# A minibinder for a Sporosarcina helix-turn-helix protein

An isoleucine on one of the target's helices sits in a ring of binder side chains, most of them hydrophobic. The target is a helix-turn-helix type 11 domain-containing protein from an unclassified Sporosarcina, and the sequence used may be just one domain of it.

Target sequence: MTHYLTKHARFTNQIELHAAVHEHIDMHWRAINKTDRTVLELLHSCSVDYLAAHISHQEMQKKLKMSNSTVRRTLRKLEKLRIIQRIPFVKPELSGLGANIYVILPVAV

Starting binder, 84 residues: MRRLRRFFRDWSPEEREAYRAGYRIARRILRRSRGDVDAAIAELTDAIVEAAENGNTQLATALIRFLRFLEWLLERRRRRRRRR

Computed backbone of the complex, before any changes:
Amino acid sequence: MTHYLTKHARFTNQIELHAAVHEHIDMHWRAINKTDRTVLELLHSCSVDYLAAHISHQEMQKKLKMSNSTVRRTLRKLEKLRIIQRIPFVKPELSGLGANIYVILPVAV
Amino acid sequence: MRRLRRFFRDWSPEEREAYRAGYRIARRILRRSRGDVDAAIAELTDAIVEAAENGNTQLATALIRFLRFLEWLLERRRRRRRRR
């Protein structure tokens, strides 16, 4: 049975995902602060079932006790560093609602 | 500044090499198990014992890190099933 998130997966299993997260943090050590690591670790935990995460900014704010601006800024930073990719999720009936799919990327060679 | 935010920066080259070897072993084990985390834990435990018996304590340490992750994953899956 193929879950709708599976088509976005960039890894074959959870060990690859886990290692990639740690490699991103190590590679970007000058750029990654505690807030960035906290957001990335939440995305990791959300990604362990299907190797992609589907989570709203409101849910991130609640789980991490962070402001909306902090969540948005951090996600844009992780995107710019090529640690994650944002994939817009559009339901036919829910155009414009604020949940996105986030995919943790393999470390670039 | 405190270094709690960096995982690999304080590791020797030998520790980093051992981490990479442990990664390859753990990845192969989970792939062969087709995501059966219980089976992967059993195989990974055997690999840890072998590394320790061979005196390769840095490899054993690296494999234990991946074992801890697989144990976390198994417990997460068990909690999710109980809520159903």

The binder's first and third helices surround that isoleucine, Ile15, while its N-terminal loop lies near the target's His22, Asp26 and Trp29. Each round makes one substitution in the parent, the best binder so far. However plausible they seem, all structures and binding effects here are computed, not measured.

## The first helix and the N-terminal loop

True or false: Leu30→Val, at a first-helix residue resting on the target's Asn13, Gln14 and Ile15, weakens binding? True, it is predicted to become much weaker. No reliable bound arrangement emerges. Valine is shorter and less suited to a helix, so it may fail to cover this patch.

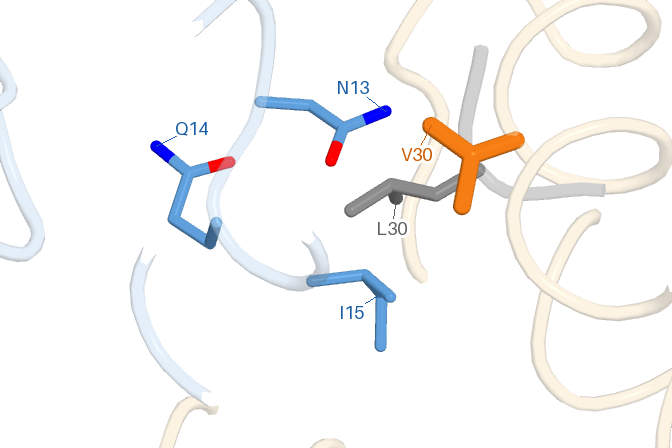
Leu30→Val overlaid on the parent's pose near target Asn13, Gln14 and Ile15, with the old side chain gray, the new one orange and target residues blue. The close-ups each come from a single predicted structure, whose polar contacts are dashed; only those that persist from model to model count as bonds in the text.

Is binding lost with Arg6→Lys, where the loop's arginine lies against the target's Trp29? No, it is predicted to be preserved, and the parent stays. Lysine finds no lasting contact, which suggests that the touch on Trp29 contributes little.

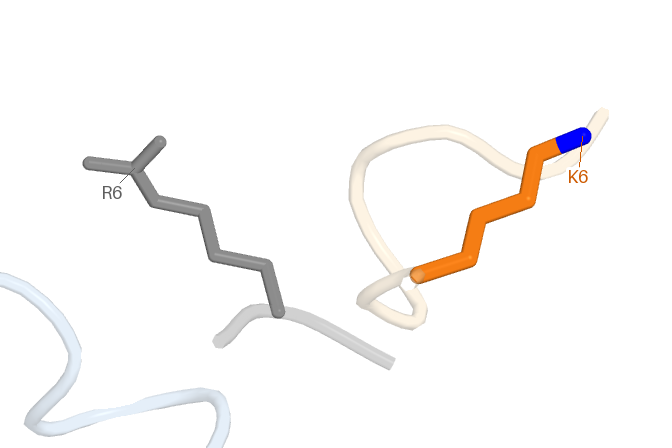
Arg6→Lys, with the old binder overlaid on the new pose and no target residue near enough to draw.

What is the verdict on Tyr19→His, at a first-helix residue that only grazes the target's Ala19 and Glu23: tighter, looser or the same? Far looser, by prediction, with no convincing pose. Such faint contacts do not explain the loss, though the larger ring may support the binder's own fold.

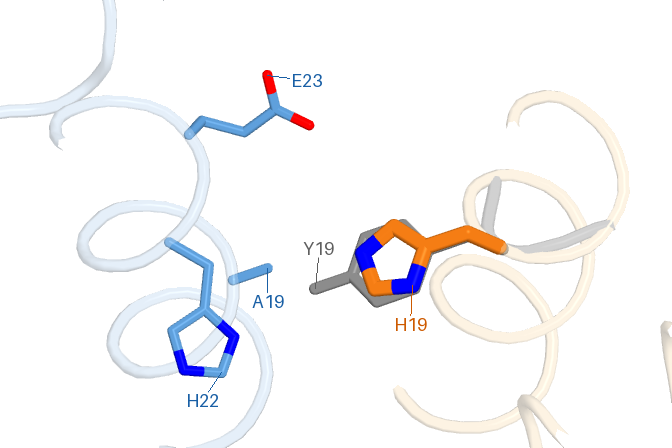
Tyr19→His overlaid on the parent's pose, beside target Ala19, His22 and Glu23.

Could you check whether Arg5→Tyr, at a loop position with no stable contact, gives the target a stronger partner? No, an equivalent one is predicted, so it is not kept. Tyrosine brushes the target's His22, and binder Arg9 gains a backbone hydrogen bond with Asp26, apparently to little effect.

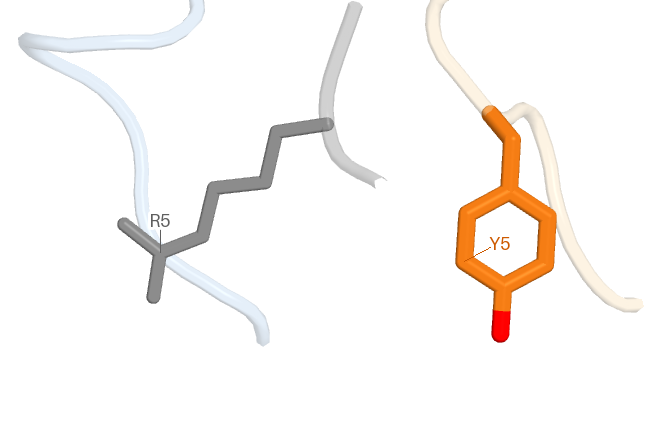
Arg5→Tyr, with the old binder overlaid on the new pose and no target residue within drawing range.

## Around the target's Ile15

Does binding get worse or better with Ala26→Ile, where the first helix's small alanine meets the target's Ile15? Much worse, the prediction says. The binder has no dependable placement, probably because a bulky, branched side chain crowds the space that Ile15 occupies.

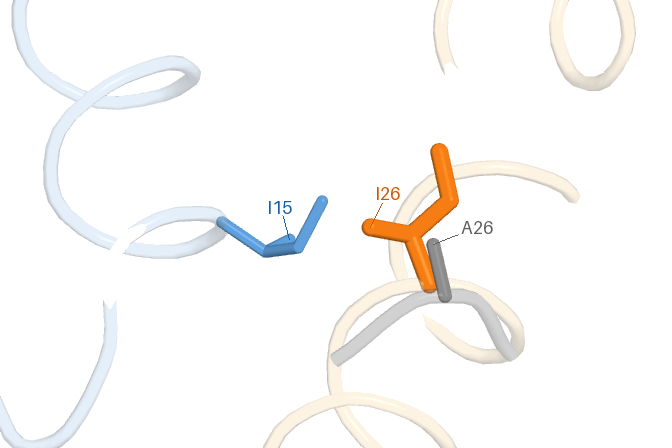
Ala26→Ile overlaid on the parent's pose, next to target Ile15.

What happens with Leu70→Ser, at a third-helix residue that also presses on the target's Ile15? Predicted binding deteriorates sharply, and no trustworthy complex forms. Small, polar serine would leave a gap in the hydrophobic wall around Ile15 and might also loosen the binder's core.

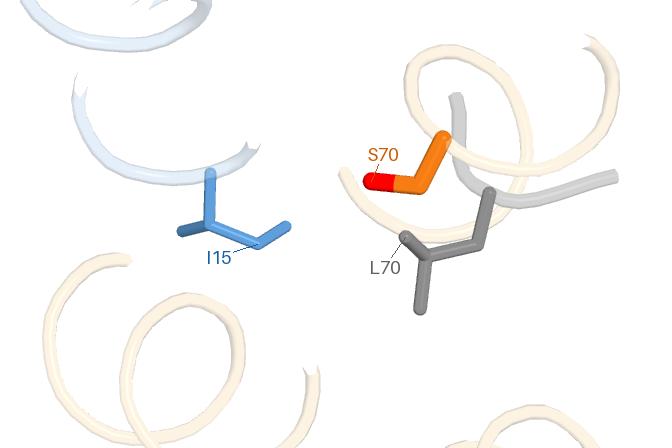
Leu70→Ser overlaid on the parent's pose, next to target Ile15.

True or false: Phe66→Leu, replacing a third-helix ring that touches the target's Ile15 and His18, makes a weaker binder? True, a far weaker one is predicted, with its position on the target uncertain. Leucine is still hydrophobic, so the ring's size and flat face seem to matter.

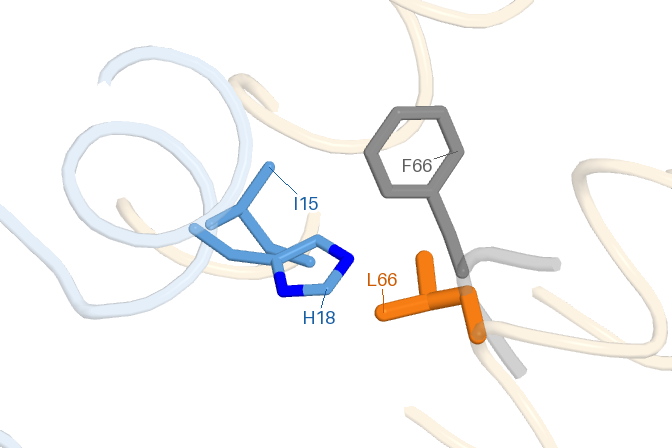
Phe66→Leu overlaid on the parent's pose, with target Ile15 and His18.

Is binding lost with Arg27→Tyr? This first-helix arginine lies along the target's Ile15 and Glu16, forms a salt bridge with Glu16 and makes a backbone hydrogen bond with Asn13. Yes, predicted binding declines steeply, leaving no credible pose. Tyrosine cannot pair with the glutamate's charge, and its rigid ring may fit poorly. The starting design is still the parent.

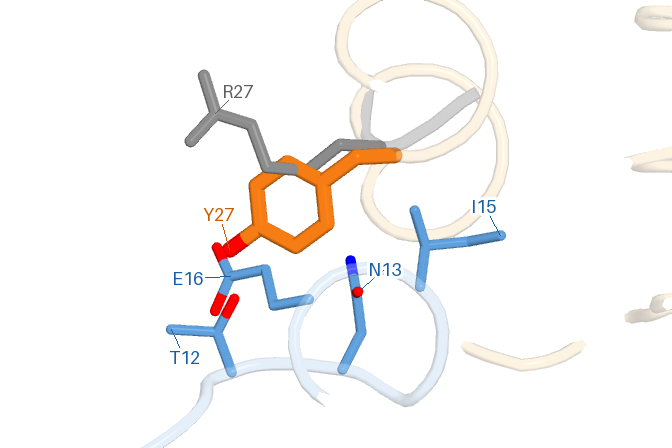
Arg27→Tyr overlaid on the parent's pose, with target Thr12, Asn13, Ile15 and Glu16.

## The third helix along His44, Val48 and Asp49

Is binding tighter, looser or the same with Arg76→Tyr? The arginine touches the target's Val48, hydrogen-bonds to the Ser45 backbone and forms a salt bridge with Asp49. Tighter, by prediction, and this variant becomes the parent.

Tyrosine keeps only the Val48 contact, so a ring on that hydrophobic side chain may be worth more than exposed polar bonds. Elsewhere, binder Arg6 leaves Trp29, and binder Arg5 comes near the target's similarly charged Arg37.

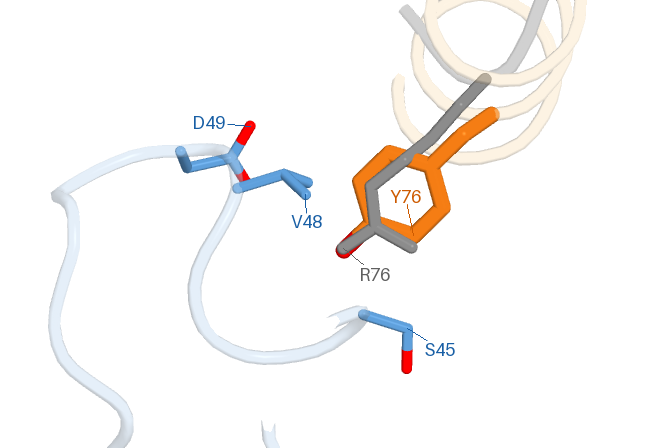
Arg76→Tyr, with target Ser45, Val48 and Asp49.

Does Phe69→Tyr, at a ring nestled among the target's Gln14, Ile15, His18 and His44, make a stronger partner? No, an equivalent one is predicted, and the parent stays. The new hydroxyl brings hydrogen bonds to His44 and the Gln14 backbone, and binder Arg5 moves away from Arg37. The ring loses Ile15, however, and those bonds may only repay the cost of burying a polar group.

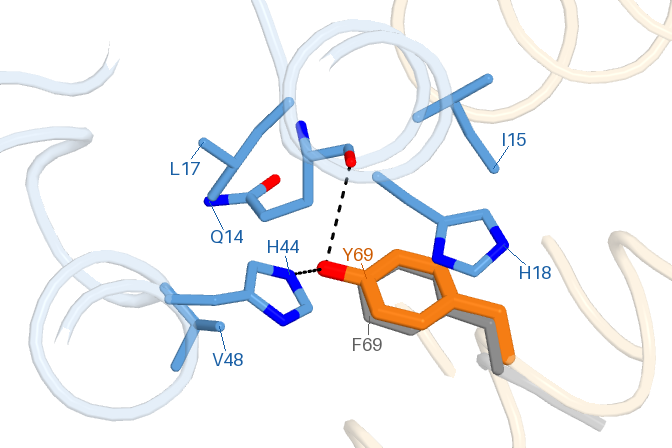
Phe69→Tyr among target Gln14, Ile15, Leu17, His18, His44 and Val48.

## The N-terminal loop and the binder's Tyr23

Does binding get worse or better with Arg6→Leu, given that this arginine now has no consistent partner on the target? Better, the prediction says, and Leu6 is carried forward.

The pose shifts, placing leucine against the target's Val21, Ile25 and Glu41, with a backbone hydrogen bond to Glu41. Binder Leu4 reaches His44, binder Phe8 trades Glu23 for Ile25 and Trp29, and binder Arg9 leaves Trp29. Leucine likely anchors the loop on a hydrophobic patch that neither arginine nor lysine uses.

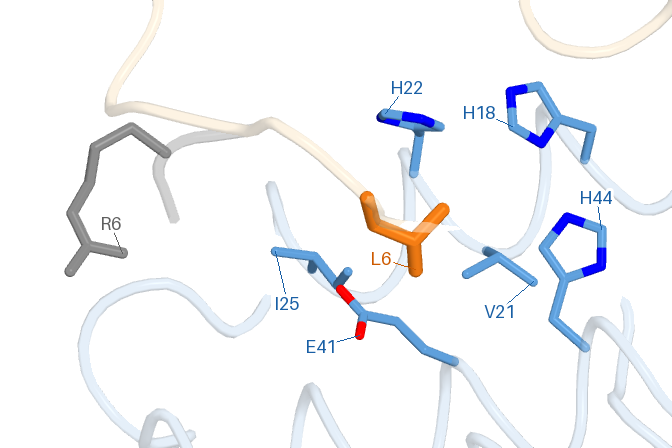
Arg6→Leu, with the old binder overlaid on the new pose, near target Val21, Ile25 and Glu41.

What happens with Tyr23→Met, where the first helix's tyrosine covers the target's Ile15, Glu16 and Ala19? Predicted binding deteriorates badly, and no reliable pose is found. A slender, flexible methionine probably cannot replace the ring's broad surface.

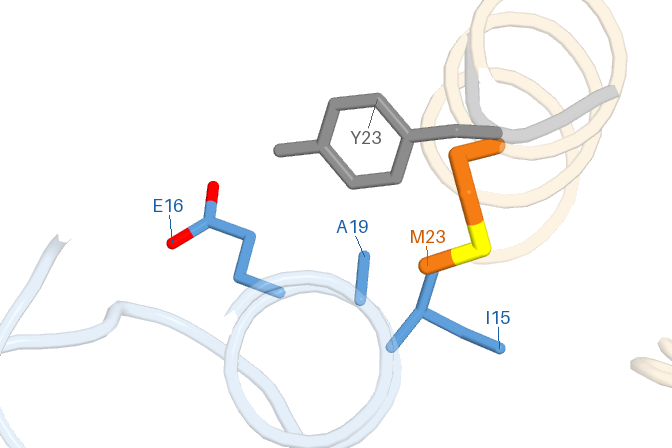
Tyr23→Met overlaid on the parent's pose, with target Ile15, Glu16 and Ala19.

True or false: Leu4→Phe, at the loop residue resting on the target's His44, weakens binding? False, it is predicted to become stronger, and Phe4 joins Leu6 and Tyr76 in the parent.

Phenylalanine touches both His18 and His44 and makes a backbone hydrogen bond with Ser45. Binder Arg3 gains a salt bridge with Glu41, while binder Phe8 leaves Asp26. An aromatic ring plausibly suits the flat histidines and helps settle the neighboring loop.

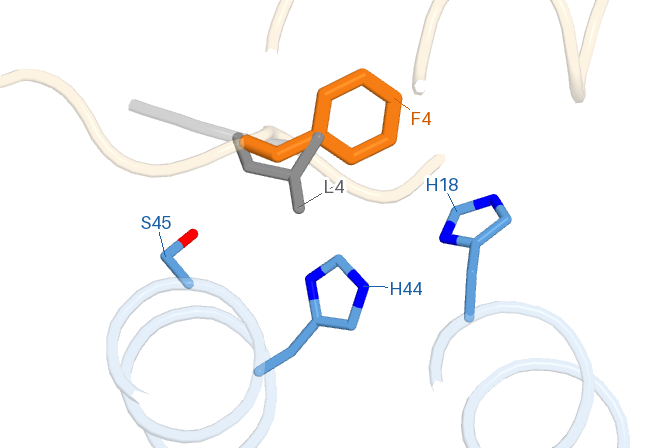
Leu4→Phe, with target His18, His44 and Ser45.

Is binding lost with Tyr23→Met in this new parent, where the tyrosine still spans the target's Ile15, Glu16 and Ala19? Yes, predicted binding again declines greatly. This time a pose is available, and methionine lies on Ala19 and Glu23, away from Ile15. Binder Ala26 and Phe66 also lose Ile15, though binder Phe69 moves onto it from Val48. The tyrosine therefore seems to help hold the whole pocket in place.

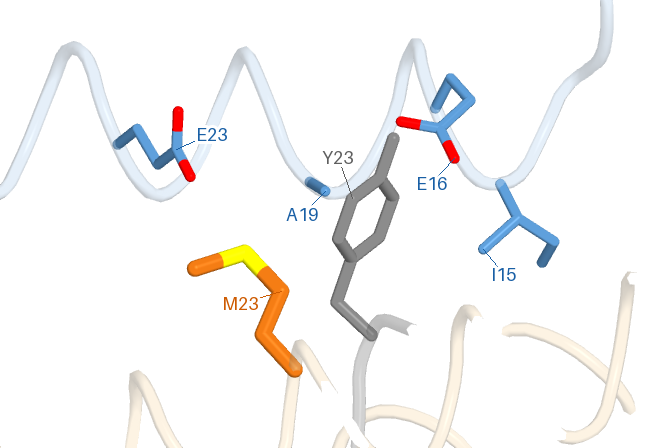
Tyr23→Met, with target Ile15, Glu16, Ala19 and Glu23.

## Around the target's His44 and Glu41

What is the verdict on Phe69→Tyr now that the ring touches the target's Gln14, His18, His44 and Val48? Far looser, by prediction. Tyrosine makes the same hydrogen bonds as before, but it loses Val48 and the pose shifts. Binder Arg3 lets go of Glu41 and Leu42, while binder Phe8 and Arg9 pick up Asp26.

With binder Phe4 now also on His18 and His44, there may be less room for the hydroxyl. A substitution that looks neutral in one parent can be costly in another.

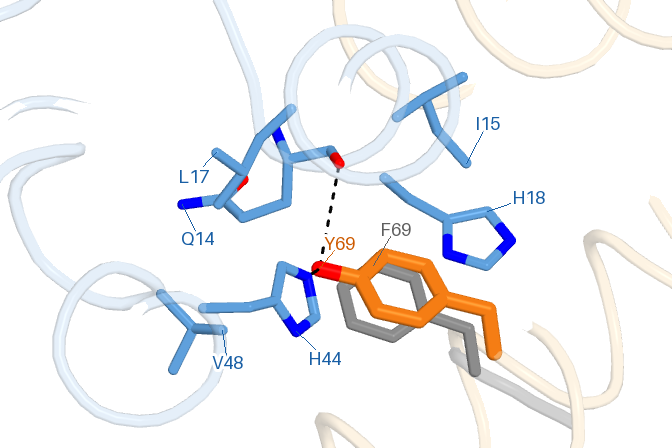
Phe69→Tyr, with target Gln14, Ile15, Leu17, His18, His44 and Val48.

Does the target get a stronger partner with Leu6→Pro, where leucine sits on its Val21 and Glu41 and makes a backbone hydrogen bond with Glu41? No, a much weaker one is predicted. The pose moves, proline merely skims Asp26, and binder Arg3 loses Glu41 and Leu42. A few contacts gained around the target's Ile15 do not compensate. Proline has no backbone NH to donate and restricts the chain, which probably dislodges the loop.

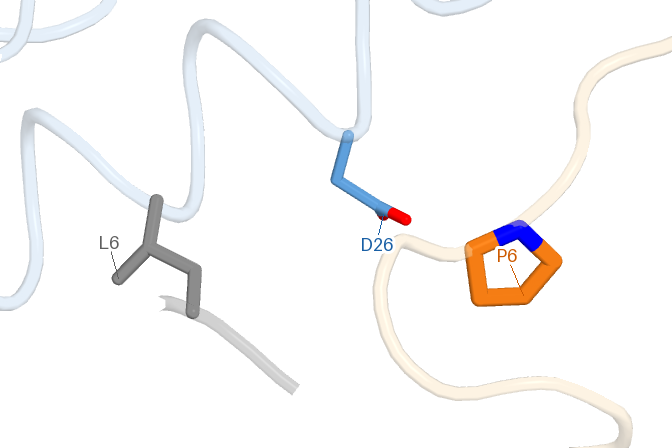
Leu6→Pro, with the old binder overlaid on the new pose, near target Asp26.

Does binding get worse or better with Arg3→Tyr? The arginine lies against the target's Glu41, Leu42 and Leu64 and forms a salt bridge with Glu41. Worse, the prediction says, so Arg3 stays.

In a shifted pose, tyrosine touches His18, Val21, His22, Ile25, Glu41 and His44 and hydrogen-bonds to His18 and His44. Yet the salt bridge is gone, and binder Phe4 loses His18, His44 and Ser45. The well-connected newcomer seems to displace a better arrangement.

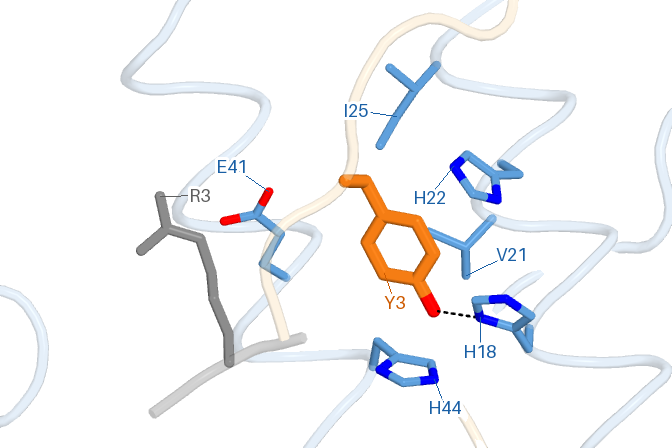
Arg3→Tyr, with the old binder overlaid on the new pose, among target His18, Val21, His22, Ile25, Glu41 and His44.

## Loop residues at the margin

What happens with Arg5→Lys, where the arginine only just reaches the target's Glu41? Predicted binding stays level, and the parent is retained. Lysine keeps both the charge and the glancing contact. As with tyrosine earlier, the side chain here appears to matter little.

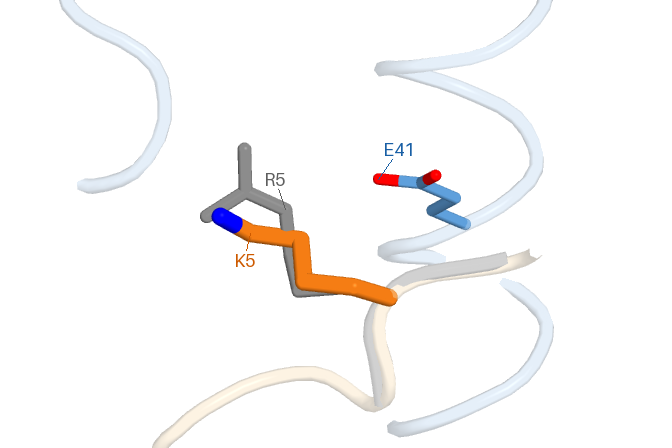
Arg5→Lys beside target Glu41.

True or false: Asn56→Asp, in a loop between binder helices that has no regular contact with the target, weakens binding? False; predicted binding barely shifts, and the substitution is not kept. Aspartate also stays clear of the target, and a new touch between binder Arg80 and the target's Asp49 makes no evident difference.

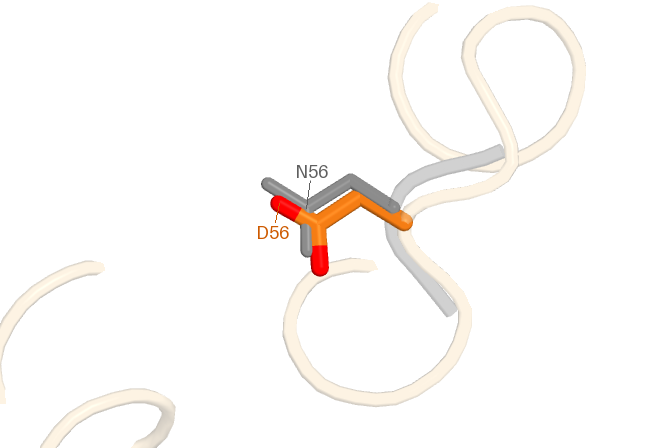
Asn56→Asp, with no target residue close enough to draw.

## What the target wants from a binder

The best design carries Leu4→Phe, Arg6→Leu and Arg76→Tyr. It is predicted to bind far better than the starting design, and its interface is modelled with confidence.

Final binder: MRRFRLFFRDWSPEEREAYRAGYRIARRILRRSRGDVDAAIAELTDAIVEAAENGNTQLATALIRFLRFLEWLLEYRRRRRRRR

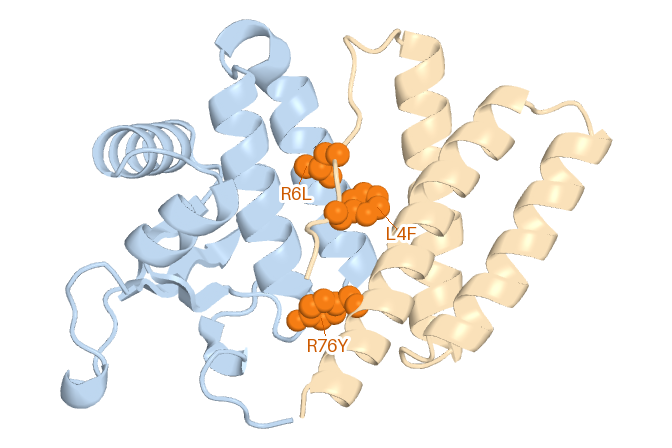
The final complex, with the target pale blue, the binder pale orange and the side chains that differ from the start as orange spheres.

The predictions favor a closely fitted pocket for the target's Ile15: aromatic rings at binder positions 23 and 66, leucines at 30 and 70, and a small alanine at 26. Beside it, they favor binder Arg27 paired with the target's Glu16, and binder Tyr19, although that residue's role is unclear.

On the third helix, they favor phenylalanine at 69 against the target's His18 and His44, and tyrosine at 76 on Val48, where the final model also shows a hydrogen bond to Asp49. Binder Trp72, Leu73 and Arg80 contact this region too, but are untested.

In the N-terminal loop, they favor arginine at 3 for the target's Glu41, phenylalanine at 4 for His18 and His44, and leucine at 6 for Val21, with a backbone able to bond to Glu41. Binder positions 5 and 56 tolerate the substitutions tried.

The predictions argue against shrinking or crowding the Ile15 pocket, replacing the arginines that form salt bridges with Glu16 and Glu41, and putting proline at binder position 6. They also disfavor tyrosine at 69 once Phe4 is present, since extra hydrogen bonds do not appear to make up for unseating the loop.